Fitting a nanobody to a bacterial protein-tyrosine-phosphatase

A glutamate on a helix near the C-terminus of a bacterial protein-tyrosine-phosphatase lies where the CDR1 and CDR3 loops of a nanobody meet this target. The structures and binding effects described here all come from computation and await testing by experiment.

Target sequence: MNTKPIRLLFLCTGNSCRSIMAEAITNHYSNGRHLAFSAGSFPTGNIHPKAIETLTNHGIKPNAPRSKSWNEFKSESIDLVITVCDQAARESCPIFPGHPKKLHWSIPDPAKAEGSEMEINAAFEEVFNQLKQRIEKELLS

Starting nanobody, numbered sequentially along the chain: QLQLVESGGGLVQAGGSMRLSCAASRNSDFSNMGWHRQAPGKQRELVAKIFVFRTNYADSVKGRFTISRDNTKNTVYLQMNSLKVEDTAVYYCAAHDSYENKEYWGQGTQVTVSS

Computed backbone of the complex, before any changes:
């Protein structure tokens, strides 16, 4: 029997790094049981290149990723909203139809990492691993 | 400090029913809540777990036990029907806090089923 996928919305203020990665990881591993989107309160309009690079290194190809406003989802049917950065958890997000359940994941911002290129890449890898663990444990299992 | 507090355990005759409750000491966004049990001399085992969109039950309790969650409270319940002597165990509440990414456990409540 075909059931509609669970529709997930990942939020972060800029929608350029953590929420983009969470969307792609979820869609990659969901086997069609989940459909993930991402958005931000103040979208940067650009995706951090290392977010895409990190996903690619893990064999994940995001489907047309875009930094976009959470206002694009005001009329969408969303089942679960997940804020992935502490700033977004404090922001007043729109009321979504159906009043979806909300979760919060406190994920460090890899874009704030300092040091060598290798150290910065390691920060993105760590965030990828944290997101993947949370997705597997809380959403896919 | 977040605490999970179980209540409702005790002595019941086989074939009887009992309801366990578990309440969190503060509001938290739990991605799942559930019950485990440990009989004397045995390893702790999952009994039932409730996620945002699904429930899981151990095979030994399917059809007899029902887990439920109050949407407005951080409280989970276990309704246990058609109890058997082999259901005798300490029952522990567990919950996963999404914010902290941390699993919390209660202190346990004894359920004793007499023949």
């Amino acid at each position: 029997m075909n059931t509609k996928p669970i529709r997930l919305l990942f939020l972060c203020t800029g929608n350029s790094c953590r929420s983009i990665m969470a969307e792609a990881i979820t869609n990659h591993y969901s086997n069609g049981r989940h459909l993930a989107f991402s958005a931000g309160s103040f979208p940067t309009g650009n995706i951090h290149p290392k977010a895409i690079e990190t996903l690619t290194n893990h064999g994940i190809k995001p489907n047309a990723p875009r930094s976009k406003s959470w206002n694009e989802f005001k009329s969408e049917s969303i089942d679960l909203v997940i804020t992935v950065c502490d700033q977004a958890a404090r922001e007043s997000c729109p009321i979504f139809p159906g009043h979806p359940k909300k979760l919060h994941w406190s994920i460090p911002d890899p874009a704030k990492a300092e040091g060598s290129e290798m150290e910065i890449n390691a920060a993105f890898e760590e965030v990828f691993n944290q997101l993947k663990q949370r997705i597997e444990k809380e959403l896919l299992s | 400090q977040l605490q999970l507090v179980e209540s409702g355990g005790g002595l019941v005759q086989a074939g009887g029913s009992m309801r366990l409750s578990c309440a969190a000491s503060r509001n938290s966004d739990f991605s799942n809540m559930g019950w485990h049990r440990q009989a004397p001399g045995k390893q702790r085992e999952l009994v039932a777990k409730i996620f945002v969109f699904r429930t899981n039950y151990a095979d030994s309790v399917k059809g007899r036990f029902t887990i439920s969650r109050d949407n407005t409270k951080n409280t989970v319940y276990l309704q246990m029907n058609s109890l058997k002597v082999e259901d005798t165990a300490v029952y522990y509440c567990a919950a996963h806090d999404s914010y902290e990414n941390k699993e919390y456990w209660g202190q346990g409540t004894q359920v004793t089923v007499s023949s």

That glutamate, Glu138, forms hydrogen bonds with binder Ser31 in CDR1 and His96 and Ser98 in CDR3. From CDR2, binder Phe53 rests against target Ile6, Asp79 and Leu80. Each mutant of the binder is built on, and compared with, the best design so far, called the template.

Ser31Thr leaves predicted binding essentially unchanged. Threonine keeps a hydroxyl and the hydrogen bond to target Glu138, and also touches target Leu103. The added contact brings no clear benefit, so serine stays.

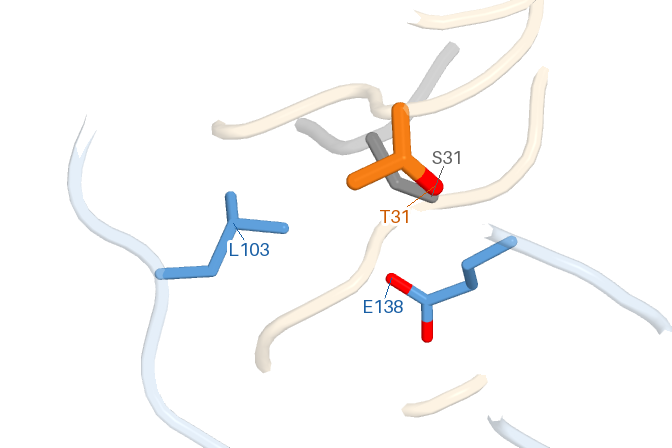
Ser31Thr, with the old side chain gray, the new one orange, and target Leu103 and Glu138 blue. Only one of the repeated predictions is pictured each time, with dashes for its possible hydrogen bonds; the description keeps to bonds found in a majority of the models.

The computed outcome of Asn101Gln, in CDR3, is a large loss of binding. Asparagine lies against target Arg134 and hydrogen-bonds to it, whereas the mutant cannot be placed reliably. The extra methylene may misalign the amide.

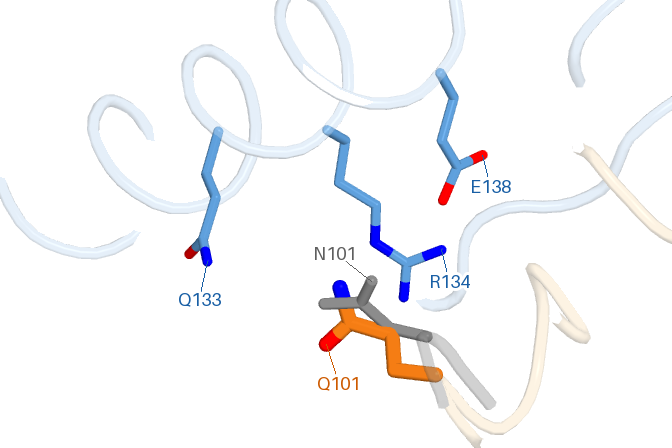
Asn101Gln beside target Gln133, Arg134 and Glu138.

After Tyr99Asn and Glu103Ser, both in CDR3, the modelled interface is less stable. In the template, the tyrosine leans on target His104 and the glutamate grazes target Lys137. The mutant's position is uncertain, and neither substitution can be blamed alone.

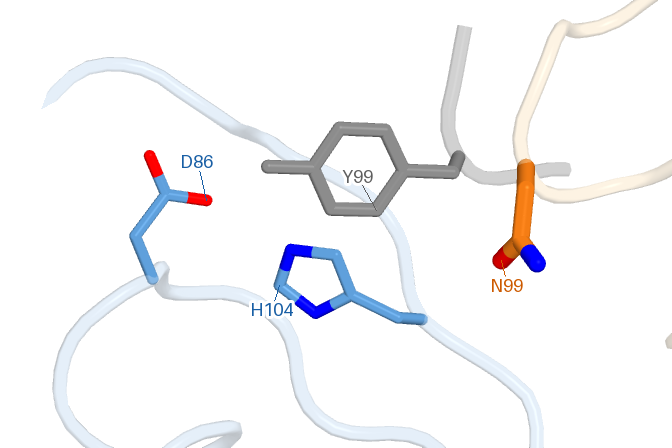
Tyr99Asn with target Asp86 and His104.

Owing to Ser98Lys, the complex is expected to weaken greatly. The serine hydrogen-bonds to target Glu138 and, through its backbone, to target Arg134. No dependable arrangement emerges for lysine, which may be too long to fit despite a charge complementary to the glutamate.

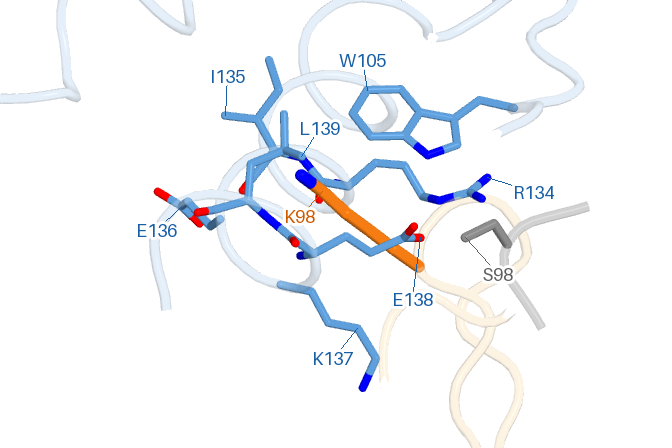
Ser98Lys laid onto the template's pose, with target Trp105 and Arg134 through Leu139.

In predicted binding, Ser98Asn makes the binder far inferior to the template. The serine's bonds again give way to an unresolved interface, suggesting that polarity alone is insufficient here.

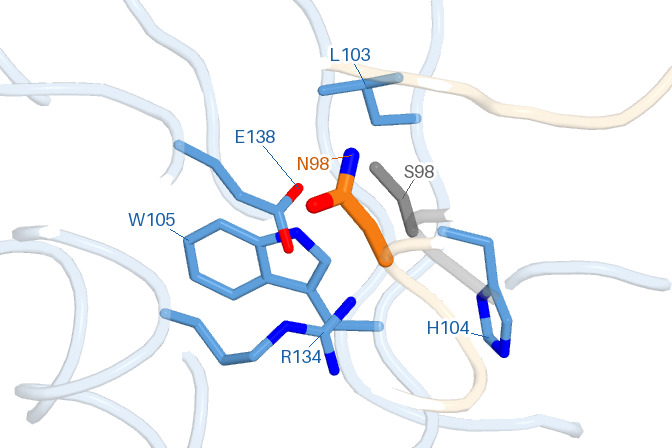
Ser98Asn laid onto the template's pose, near target Leu103, Arg134 and Glu138.

Ser98Val sharply weakens predicted binding. This mutant also lacks a trustworthy placement. Valine is compact but branched, and has no hydroxyl to offer target Glu138, so both shape and hydrogen bonding may matter. The starting design remains the template.

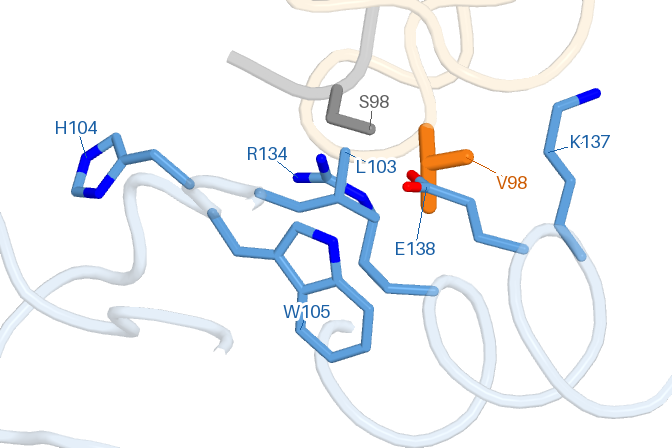
Ser98Val laid onto the template's pose, near target Trp105, Arg134 and Glu138.

The outcome of Tyr99Thr is a predicted gain in binding. Where tyrosine rested against target His104, threonine forms a backbone-to-backbone hydrogen bond with that strand residue. Its β-branched side chain may favor the extended shape suited to such pairing. This mutant becomes the template.

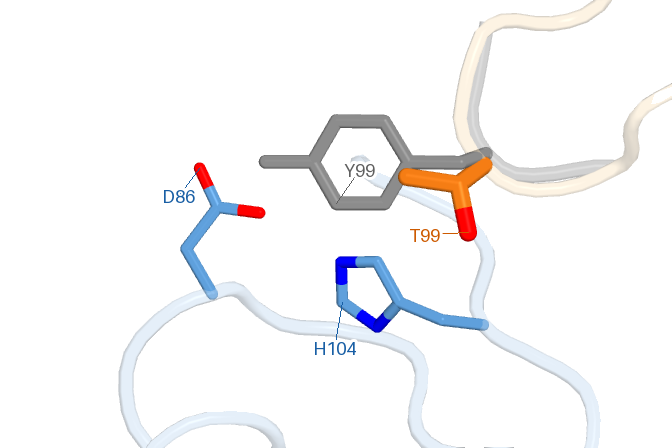
Tyr99Thr with target Asp86 and His104.

The computed interface after Ser31Met is much less stable. The serine's bond to target Glu138 gives way to an uncertain binding geometry. Since threonine is tolerated, the position probably needs a small, hydroxyl-bearing residue.

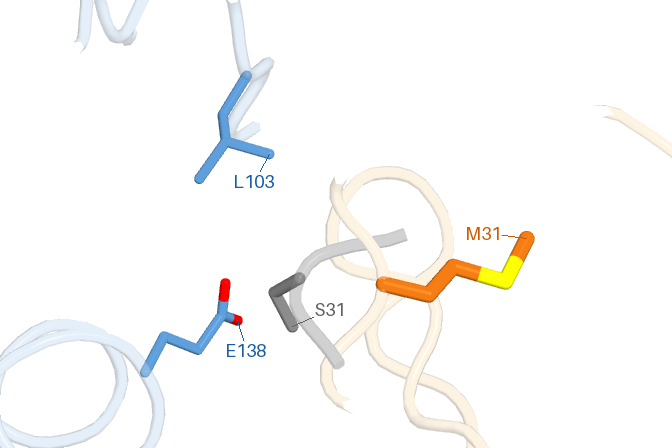
Ser31Met beside target Leu103 and Glu138.

Owing to Asn32Ile in CDR1 and Val52Ile in CDR2, the modelled complex strengthens. Binder position 32, previously without a steady partner, now meets target Lys137 and Glu138, plausibly along their hydrocarbon stems. Binder Ile52 keeps valine's contact with target Lys101 and reaches target Leu80 and Leu103, while binder Ser31 also gains contact with that Leu103. Added nonpolar packing may explain the gain, though neither substitution is tested alone. Both enter the template.

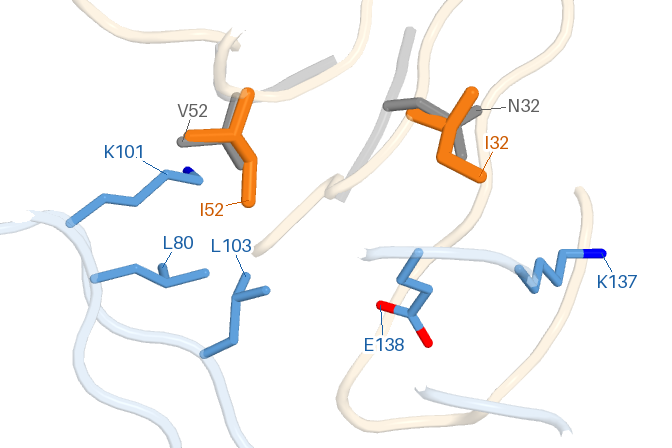
Asn32Ile and Val52Ile among target Leu80, Lys101, Leu103, Lys137 and Glu138.

Ile52Phe is expected to make the binder inferior to the template. The ring retains target Lys101 but loses both leucines, and neighboring binder Phe53 loses target Leu80. A rigid ring presumably fits these strands less well than a branched aliphatic chain.

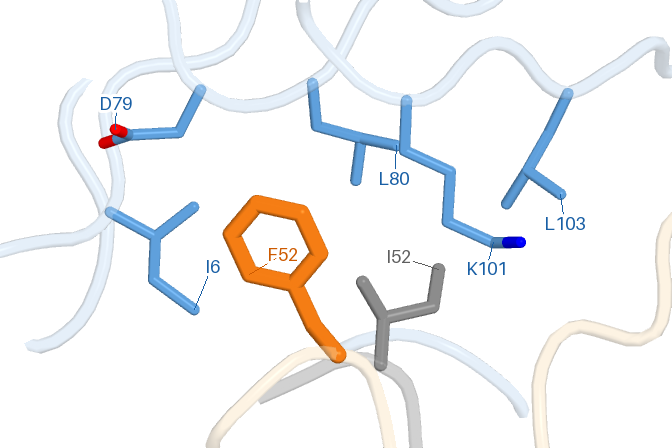
Ile52Phe with target Leu80, Lys101 and Leu103.

Asp29Tyr in CDR1 and Phe53Lys in CDR2 together weaken predicted binding. Tyrosine settles against target Lys102 and Leu103, which aspartate only brushed, but the new lysine abandons the ring's contacts with target Ile6, Asp79 and Leu80. Binder Phe51 takes over part of this largely hydrophobic patch. Losing the ring is a plausible cause, although the pair's effects cannot be separated.

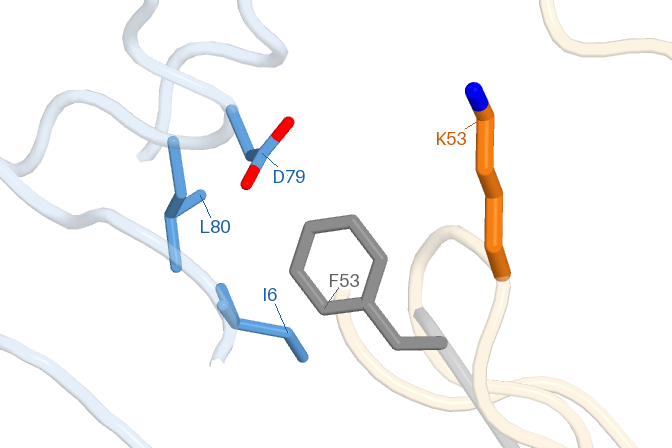
Phe53Lys with target Ile6, Asp79 and Leu80.

The computed outcome of Asn101Tyr is no real change in binding. Tyrosine gives up the hydrogen bond to target Arg134 but spreads across target Gln133, Arg134 and Lys137, perhaps an even trade. The template keeps asparagine.

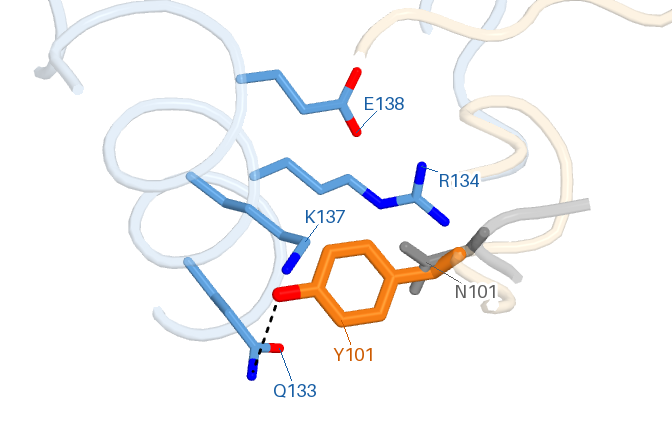
Asn101Tyr with target Gln133, Arg134 and Lys137.

The modelled interface after Ser98His is less stable. Histidine preserves the backbone bond to target Arg134 and bonds to the backbone of target His104, but the bond to target Glu138 disappears, as does binder Thr99's backbone pairing. Serine appears the best match tried for this space beside the glutamate.

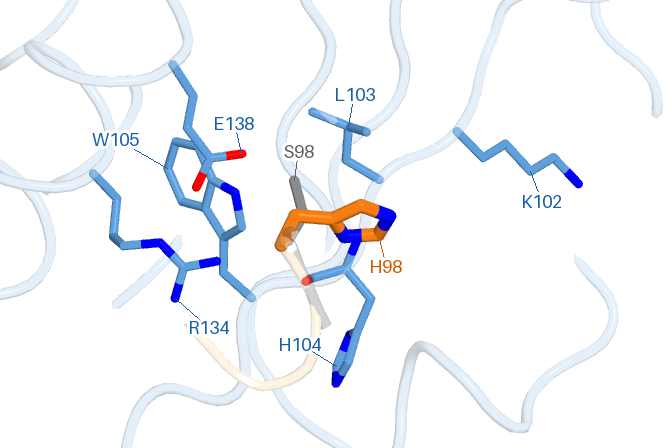
Ser98His among target Leu103, His104, Arg134 and Glu138.

With Asn56Leu in CDR2, the complex is predicted to hold about as before. Asparagine only skims target Ser141, and leucine finds no lasting partner, suggesting a peripheral position. Some contacts shift elsewhere, and the substitution is not kept.

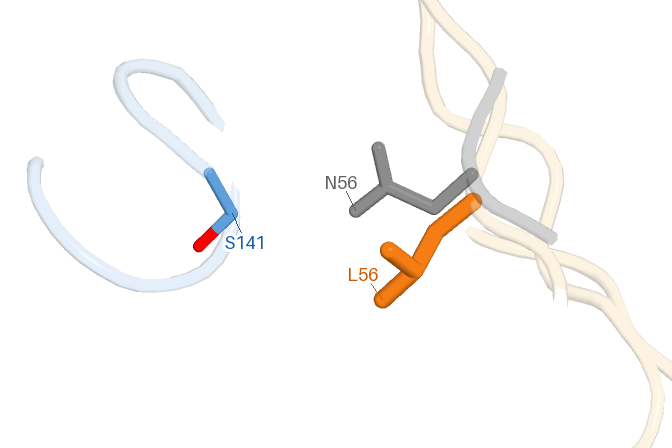
Asn56Leu near target Ser141.

In computed binding, Phe51Ile leaves the binder on par with the template. Either side chain at this CDR2 position touches target Ser141, so the ring seems dispensable, though it is retained.

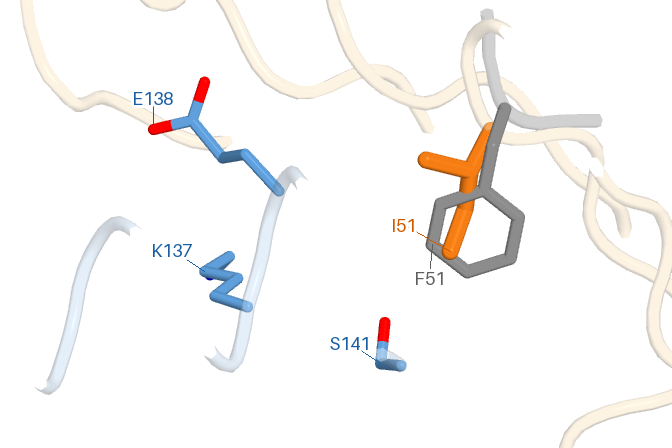
Phe51Ile with target Lys137, Glu138 and Ser141.

Asn101Trp weakens predicted binding. Tryptophan covers target Gln133, Arg134, Lys137 and Glu138 but loses the hydrogen bond to the arginine, and binder Thr99's backbone pairing lapses. That pairing also lapses without evident cost in Asn56Leu and Phe51Ile, so the contacts do not fully explain why tryptophan fares worse than tyrosine.

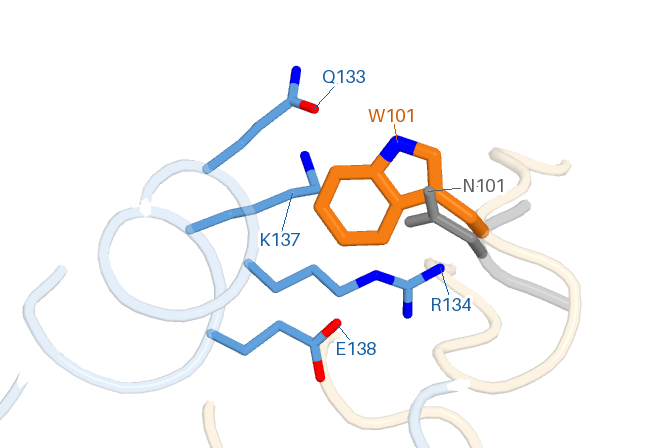
Asn101Trp with target Gln133, Arg134, Lys137 and Glu138.

The outcome of Arg54His, in CDR2, is a predicted gain in binding. Arginine bonds to the backbones of target Leu140 and Ser141 but sits close to the likewise positive target Arg33. Histidine, mostly neutral, keeps the bond to Ser141. Relief of repulsion probably outweighs the lost contacts, which include those of binder Ile52 with target Leu80 and Leu103. The substitution is kept.

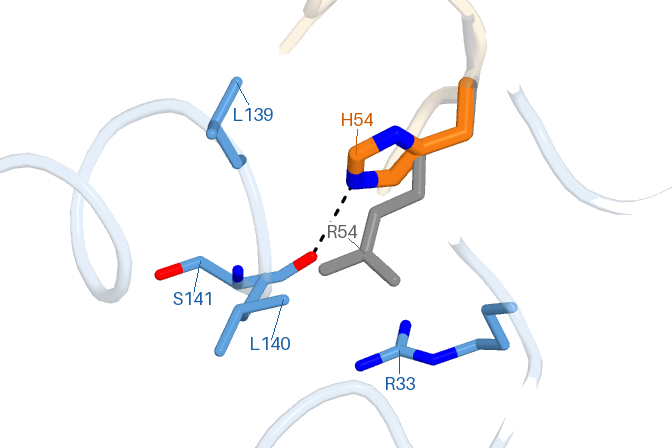
Arg54His with target Arg33, Leu140 and Ser141.

This mutant is the best overall. It carries Asn32Ile, Val52Ile, Arg54His and Tyr99Thr, and is predicted to bind far better than the starting nanobody, with a confidently modelled interface.

Final sequence: QLQLVESGGGLVQAGGSMRLSCAASRNSDFSIMGWHRQAPGKQRELVAKIFIFHTNYADSVKGRFTISRDNTKNTVYLQMNSLKVEDTAVYYCAAHDSTENKEYWGQGTQVTVSS

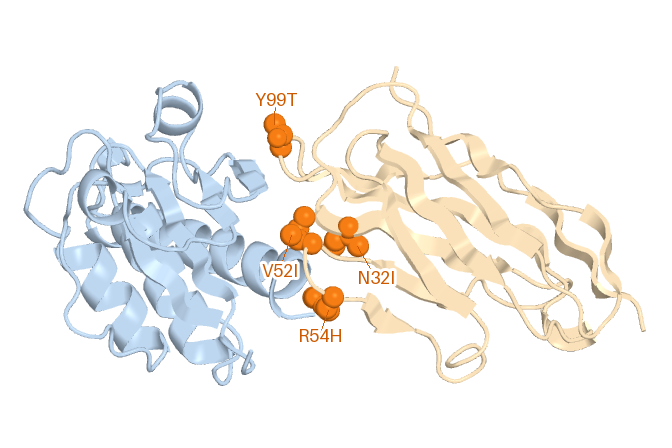
The final complex, with the target pale blue, the binder pale orange and the side chains that differ from the start as orange spheres.

The predictions favor a binder that surrounds target Glu138 with hydrogen bonds, from serine or threonine at binder position 31, serine at 98 and the histidine at 96, which is never varied. Around this polar center, they favor the isoleucine pair at binder positions 32 and 52, and retaining Phe53 over target Ile6 and Leu80. Threonine is preferred at binder position 99, although its backbone bond is not among the final contacts. Asparagine or tyrosine suits binder position 101, against target Arg134, and histidine suits position 54. On the binder, the things to avoid are larger residues at 98, methionine at 31, phenylalanine at 52, glutamine or tryptophan at 101, and probably lysine at 53 or a positive charge near target Arg33.